# Replacements in a minibinder against ribosomal protein eS6

The target is small ribosomal subunit protein eS6 from Natrialbaceae: MASFTVVVGDPDSGSSYQLEAEEQDANRFIGKSIGDEVDGGSVGLDGYTLEITGGSDDAGRPLNPKVSGSNLQEVLMKERQTGYHPSRDGERRRITVRGREVSDAVAQINASIVDRGSTDVDELLGEGDAEDGE

The starting design is a helical minibinder of 83 residues: SEDARRFKRFLRAALRALKKIGFSKAQRKFVRDEMEEAFEEEGRPVEDVKEDIADLLILFGPSLNKRAYRLAKAYAAKIRALQ

Folding the sequences together gives this model.
């Protein structure tokens, strides 16, 4: 039986919420990948639509959006990015990541609100679910 | 040694950054274990491990959210500037 901690970011307020998806609600995430949308009702946000942005397994390995599937894979750490400069040609360390597809190996899912419902998040969640962003 | 002191400085800075970005304990442990292996077991030069640490922040930041990615880039730059 899958169970996920789902950390939902609200880009409008800058807040984030740590929510839980269990049993049937967790199953709505299985097979979806980073970039896919999921119904917010799965975590108590009726009327909202969420986009999966990332996640990690219980050993802390992140889901990587450039890796297909749900299995572990080694990737090269170094690629051209803003703020980086190569110190040596050709030598790169590998690191284990998980594929971008959510499976029961995942422990945490990160998601962002992309369509809002008519009820404020705080009203839908009620008591005690608020966490400070970050 | 001086390299070992520098490694611990870089790693500590990275772990503080990861915590501020919002990485879980499991994610931070994963990073610590990988970087300790790179320096202590694989014998990588400390300057290369500094770059590895910065690269990890950038590689993993997007797994959380866009804000985490922006912070990760900023912290990676700070770590690269450390002596």
């Amino acid at each position: 039986m899958a169970s996920f901690t789902v950390v939902v970011g609200d880009p409008d307020s800058g807040s984030s919420y740590q929510l839980e998806a269990e049993e049937q609600d967790a199953n709505r995430f299985i097979g979806k990948s980073i970039g896919d949308e999921v119904d917010g009702g799965s975590v108590g946000l009726d009327g909202y639509t969420l986009e999966i942005t990332g996640g990690s397994d219980d050993a802390g390995r992140p889901l990587n959006p450039k890796v297909s599937g749900s299995n572990l894979q080694e990737v090269l750490m170094k690629e051209r990015q803003t703020g980086y400069h190569p110190s040596r040609d050709g030598e790169r360390r590998r690191i284990t990541v998980r594929g971008r597809e959510v499976s029961d190996a995942v422990a945490q899912i990160n998601a962002s609100i992309v369509d809002r419902g008519s009820t404020d998040v705080d009203e839908l969640l009620g008591e005690g679910d608020a966490e400070d962003g970050e | 040694s001086e390299d070992a002191r520098r490694f611990k400085r870089f790693l500590r800075a990275a772990l503080r950054a990861l915590k501020k970005i919002g990485f879980s304990k499991a994610q931070r442990k994963f990073v610590r274990d990988e970087m300790e292996e790179a320096f202590e077991e694989e014998g990588r030069p400390v300057e290369d491990v500094k770059e590895d640490i910065a690269d990890l922040l950038i590689l993993f930041g997007p797994s959380l959210n866009k804000r985490a990615y922006r912070l990760a880039k900023a912290y990676a730059a700070k770590i690269r500037a450390l002596q």

The site on the target is made of strands and their connecting loops. Its Pro62, Met77 and Ile95 offer nonpolar surface, Lys78, Arg88 and Arg93 supply positive charge, and Thr53 and Ser56 add small polar groups. The binder faces this site with its second and third helices.

All structures and outcomes here are computed, so every statement about binding is a prediction rather than a measurement. Each design is made from and compared with the parent, meaning the best design up to that point.

## E34L/D48H

The E34L/D48H design ranks worse than the parent. In the parent, binder Glu34 on helix 2 forms a salt bridge and a backbone hydrogen bond with target Arg93, while binder Asp48 on helix 3 pairs with target Arg88. The replacements remove negative charge opposite both arginines, which may explain the decline. However, the new complex cannot be modeled reliably, and neither replacement can be blamed alone.

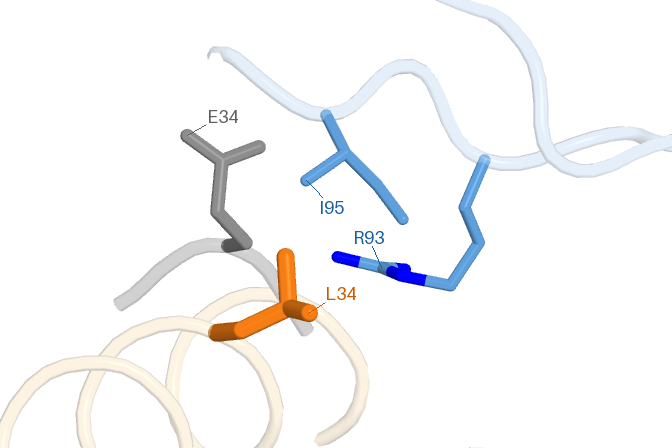
E34L is shown with the old side chain in gray, the new one in orange, and target Arg93 and Ile95 in blue. Each close-up shows one of several predicted models, with close polar atoms joined by dashes; the text counts only contacts that most of the models share.

## F30W/D55I

Together, F30W and D55I are predicted to be neutral, and the parent stays. Like the phenylalanine before it, binder Trp30 lies against target Gly60, Arg61, Pro62 and Ile95, while binder Ile55 keeps the aspartate's contacts with target Met77 and Lys78. Elsewhere, contacts appear with target Glu79, Tyr84 and Glu91, but binder Glu34 and Leu56 lose touch with target Ile95. These gains and losses may cancel.

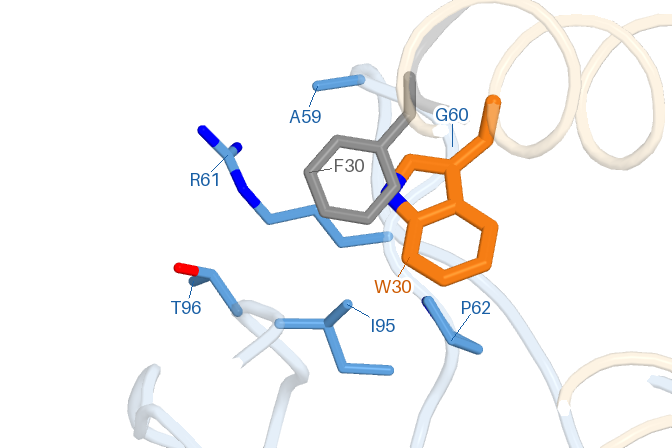
F30W is shown with target Gly60, Arg61, Pro62 and Ile95.

## S24N

Predicted affinity increases with S24N. Binder Ser24 sits in a loop and has no lasting contact with the target, whereas Asn24 hydrogen bonds to target Ser56 and Gln108. Asparagine reaches farther, and its amide can both donate and accept hydrogen bonds, which probably suits this polar patch. Binder Arg44 also gains a hydrogen bond to the backbone of target Glu91. This design becomes the parent.

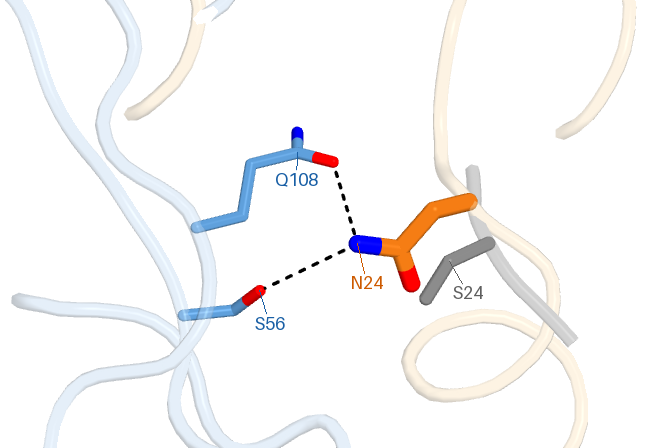
S24N appears beside target Ser56 and Gln108.

## A26G

A26G is predicted to be deleterious and is not kept. Binder Ala26, on helix 2, only grazes target Asp58, Ala59 and Gly60, and glycine still brushes the latter two. Binder Asp48 even gains a hydrogen bond to target Ser87, so the contacts explain little. A plausible cost is glycine's flexibility, which tends to destabilize helices.

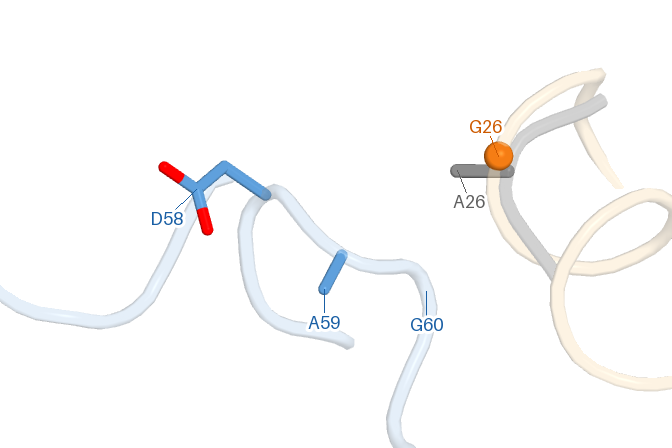
A26G is drawn with target Asp58, Ala59 and Gly60.

## E42H/R80S

With E42H/R80S, the design is expected to be a weaker binder, and it is set aside. Binder Glu42, on helix 2, forms a salt bridge with target Arg93, but His42 finds no steady partner. Binder position 80, on helix 4, makes no consistent target contact as either arginine or serine. The lost salt bridge is the likeliest cause, although it is not tested alone, and binder Asp55 also loses contact with target Met77.

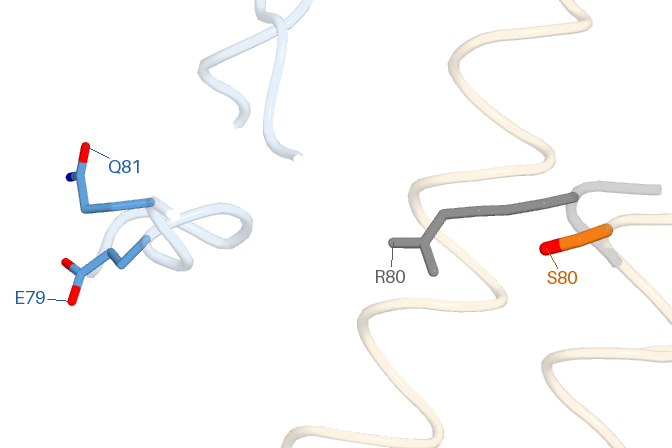
R80S is shown with target Glu79 and Gln81.

## E34M/F60I

Predicted affinity decreases with E34M/F60I, leaving the parent in place. Binder Met34 keeps the backbone hydrogen bond to target Arg93 and rests against target Met77 and Ile95, but cannot form glutamate's salt bridge. On helix 3, binder Ile60 touches target Pro62 without reaching Ile95 as the phenylalanine does. The missing charge or a poor fit of the branched isoleucine could contribute, and this design cannot separate them.

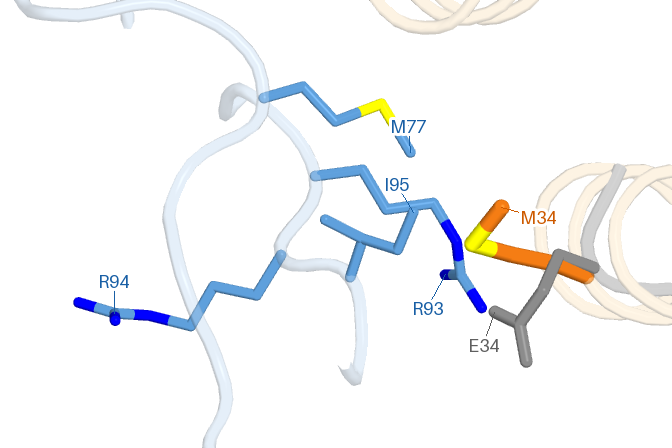
E34M appears with target Met77, Arg93, Arg94 and Ile95.

## F60M

F60M ranks better and is carried forward. Binder Met60 retains the contact with target Pro62 and gives up the one with Ile95, as isoleucine does, so that loss alone is unlikely to explain the previous result. Meanwhile, target Ser56 changes its hydrogen-bond partner from binder Asn24 to Gln27. The flexible, unbranched methionine may let the neighboring interface settle more comfortably than a rigid ring allows.

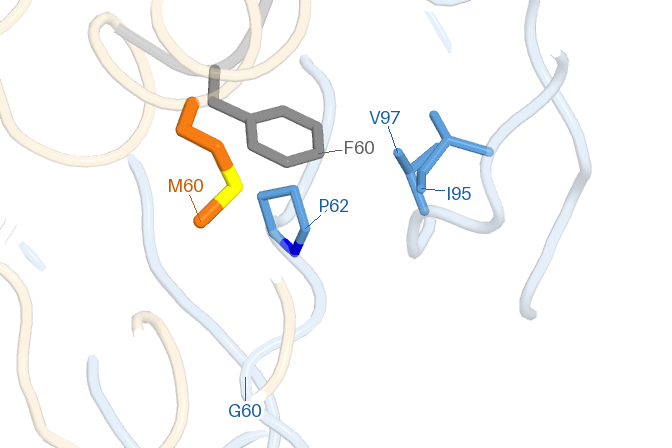
F60M is drawn with target Gly60, Pro62, Ile95 and Val97.

## P62A/L64M

The pair P62A/L64M is predicted to be beneficial, and both replacements enter the parent. Binder position 62 is marginal to the interface, skimming target Thr53 as proline and target Pro65 as alanine. Binder Met64, like the leucine, makes a backbone hydrogen bond to target Thr53 and leans on Asn110. Between them, binder Ser63 gains a hydrogen bond to the backbone of target Leu63. Proline restricts the backbone and lacks an amide hydrogen, so removing it may help helix 3 adopt a more suitable shape, though this design alone cannot assign credit.

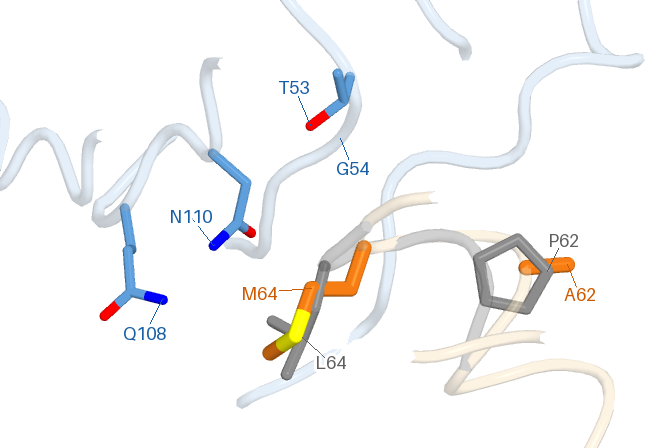
L64M and P62A are shown with target Thr53, Gly54, Gln108 and Asn110.

## D55E

D55E leaves predicted affinity about the same and is not adopted. Binder Glu55 preserves the aspartate's charge and its contacts with target Met77 and Lys78. Among the changes nearby, binder Leu59 picks up target Pro62, while binder Met35 lets go of target Met77. The extra methylene group seems to offer no net advantage.

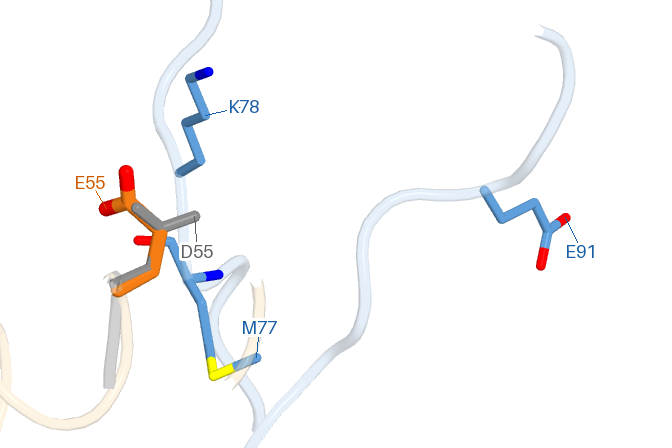
D55E appears with target Met77, Lys78 and Glu91.

## A26D/A38V

A26D/A38V ranks worse, so the parent is retained. Binder Asp26 lightly touches the same target loop as alanine, but brings a negative charge near target Asp58. Binder Val38 still meets target Arg93, yet binder Glu34 loses both its salt bridge and its backbone hydrogen bond to that arginine. Charge repulsion at the loop and crowding by the branched valine are both plausible causes.

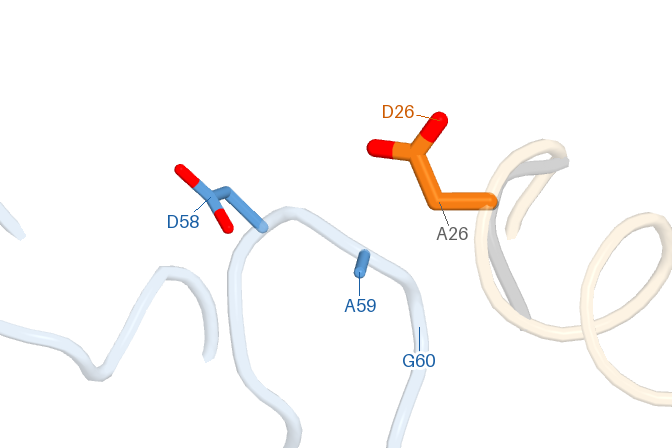
A26D is shown beside target Asp58, Ala59 and Gly60.

## Y69H

Y69H is predicted to be neutral, and the parent keeps its tyrosine. Neither side chain at this position on binder helix 4 engages the target steadily, so the replacement probably has little to gain or lose at the interface.

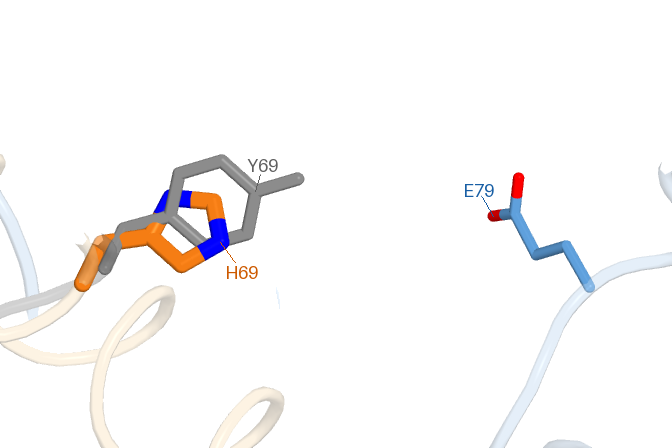
Y69H is drawn with target Glu79.

## M64L

Restoring leucine with M64L gives a design that ranks about level with the parent, which keeps Met64. Both binder residues contact target Asn110 and make the backbone hydrogen bond to target Thr53. Because this reversal leaves binder Ala62 in place, it suggests that P62A supplies most of the predicted benefit of P62A/L64M.

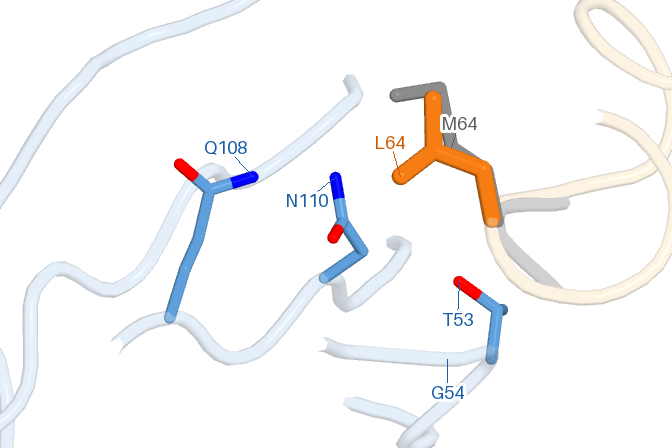
M64L appears with target Thr53, Gly54, Gln108 and Asn110.

## N24Y/E42W

The N24Y/E42W design is expected to be a far weaker binder and is dropped. In the parent, binder Asn24 hydrogen bonds to target Gln108, and binder Glu42 pairs with target Arg93. Bulky aromatic rings may disrupt both polar attachments at once. No reliable bound arrangement emerges, so the new contacts and each replacement's share of the loss are unknown.

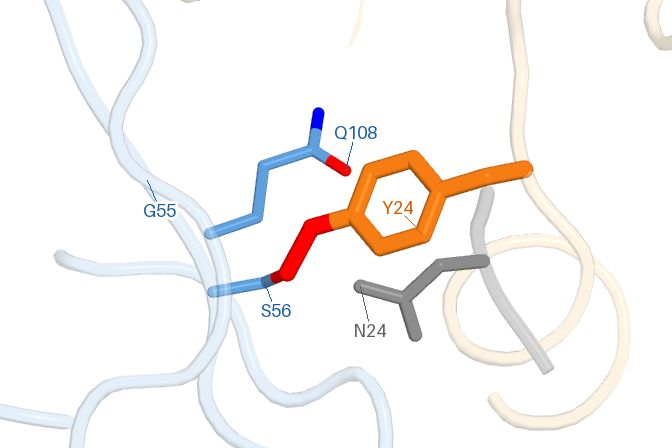
N24Y is shown with target Gly55, Ser56 and Gln108.

## N65L

Predicted affinity decreases with N65L, which is not kept. Binder Asn65, in the loop after helix 3, rests on target Thr53, whereas leucine contacts target Gly9, Asn110 and Ala111. Binder Met64 loses its packing against target Asn110, and binder Ser63 trades its hydrogen bond to target Leu63 for a backbone one to target Asn110. Leucine appears to win its new contacts at the expense of its neighbors.

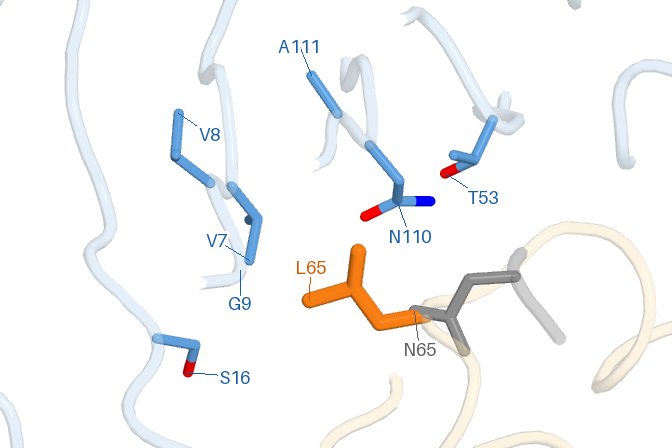
N65L is drawn among target residues including Gly9, Thr53, Asn110 and Ala111.

## E34Y

E34Y ranks about the same as the parent, so glutamate stays. Binder Tyr34 gives up the salt bridge, but lies against target Met77, Arg93 and Ile95 and hydrogen bonds to Arg93 and the backbone of Arg94. Binder Met35 and Ala38 lose their contacts with target Met77 and Arg93, respectively. The ring and hydroxyl apparently compensate for these losses, suggesting that a negative charge is not essential here.

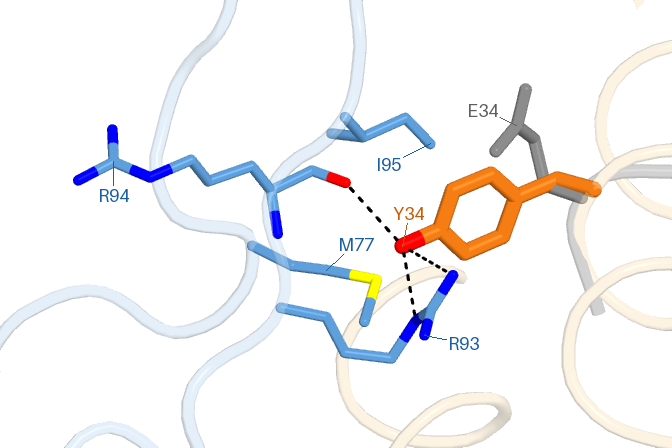
E34Y appears beside target Met77, Arg93, Arg94 and Ile95.

## D52G/L56I

D52G/L56I is predicted to be neutral and is not carried forward. Binder Asp52 sits against target Met77 and Arg93, whereas glycine scarcely reaches Met77. Binder Ile56 keeps the leucine's contact with target Ile95 but loses Met77. The contacts do not explain why this thinner packing is tolerated.

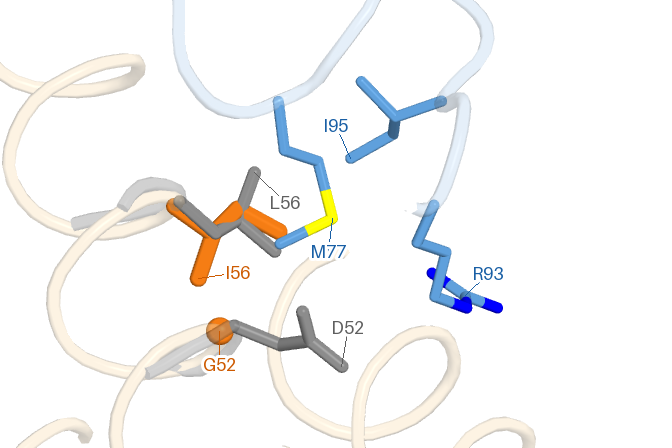
L56I and D52G are shown with target Met77, Arg93 and Ile95.

## Q27S/D48I

With Q27S/D48I, predicted affinity decreases sharply, and the parent stands. Binder Gln27 hydrogen bonds to target Ser56 and fits against Gly60, but the shorter serine only grazes them. Binder position 48 moves from target Arg88 to Arg92 on becoming isoleucine. The whole binder shifts, its Glu34 loses the backbone hydrogen bond to target Arg93, and its Met35 and Ala38 lose their packing. One or both original residues probably help hold the helices in position.

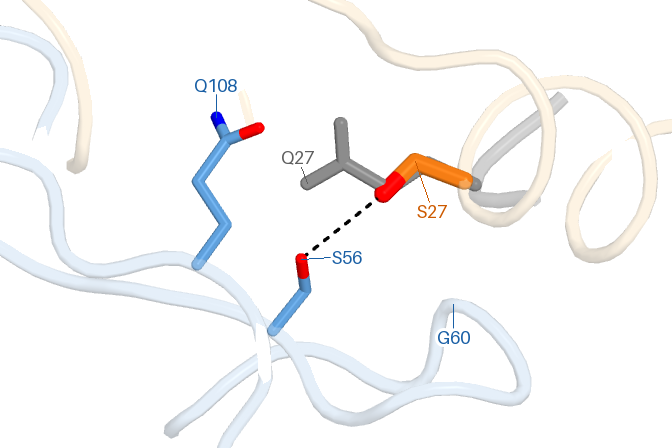
Q27S is drawn with target Ser56, Gly60 and Gln108.

## E51F

E51F makes little difference to predicted affinity and is not adopted. Binder Glu51, on helix 3, has only a glancing contact with target Arg88, and phenylalanine finds no lasting partner. Binder Arg44 is no longer close to the like-charged target Arg88, but binder Asp55 loses contact with target Met77, perhaps offsetting that relief.

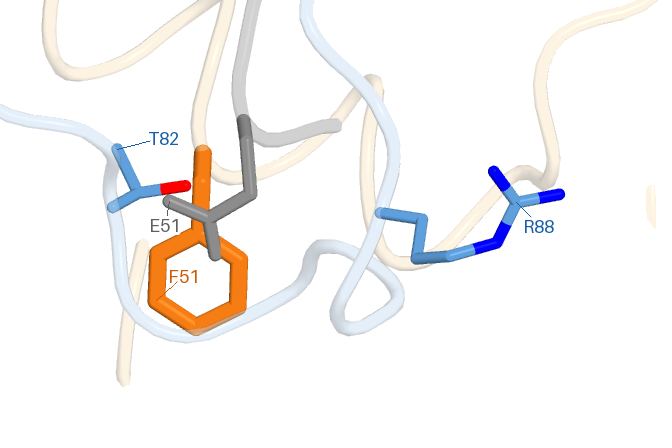
E51F appears with target Thr82 and Arg88.

## The final design: S24N/F60M/P62A/L64M

The best design overall carries S24N/F60M/P62A/L64M. It ranks far better than the starting design, and its interface is predicted with confidence.

Its sequence is: SEDARRFKRFLRAALRALKKIGFNKAQRKFVRDEMEEAFEEEGRPVEDVKEDIADLLILMGASMNKRAYRLAKAYAAKIRALQ

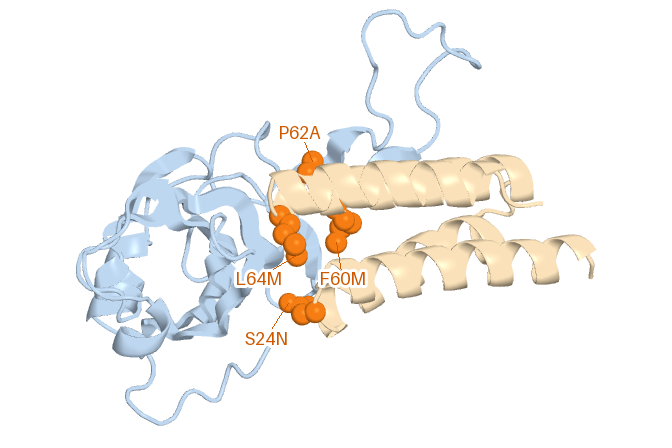
The final complex shows the target in pale blue and the binder in pale orange, with side chains that differ from the start as orange spheres.

## What this target wants from a binder

The predictions favor nonpolar cover for target Pro62, Met77 and Ile95, supplied by binder Phe30, Met35, Leu56, Leu59 and Met60. Flexible methionine is preferred to phenylalanine at binder position 60, while a larger ring at 30 shows no advantage in the one pairing tried.

Around that center, they favor matched polar groups. Binder positions 24 and 27 suit amides that reach target Gln108 and Ser56. Acidic residues at binder positions 34, 42 and 48 complement target Arg93 and Arg88, although tyrosine serves about as well at 34, and the evidence for 27, 42 and 48 comes from paired replacements. At the end of binder helix 3, the favored arrangement is alanine at 62, a hydrogen-bonding serine at 63, methionine or leucine at 64, and asparagine at 65.

The predictions argue against glycine at binder position 26, proline at 62 and leucine at 65. Above all, they disfavor replacing an amide at 24 or 27 together with an acid facing the target's arginines, the pattern shared by the two largest predicted losses.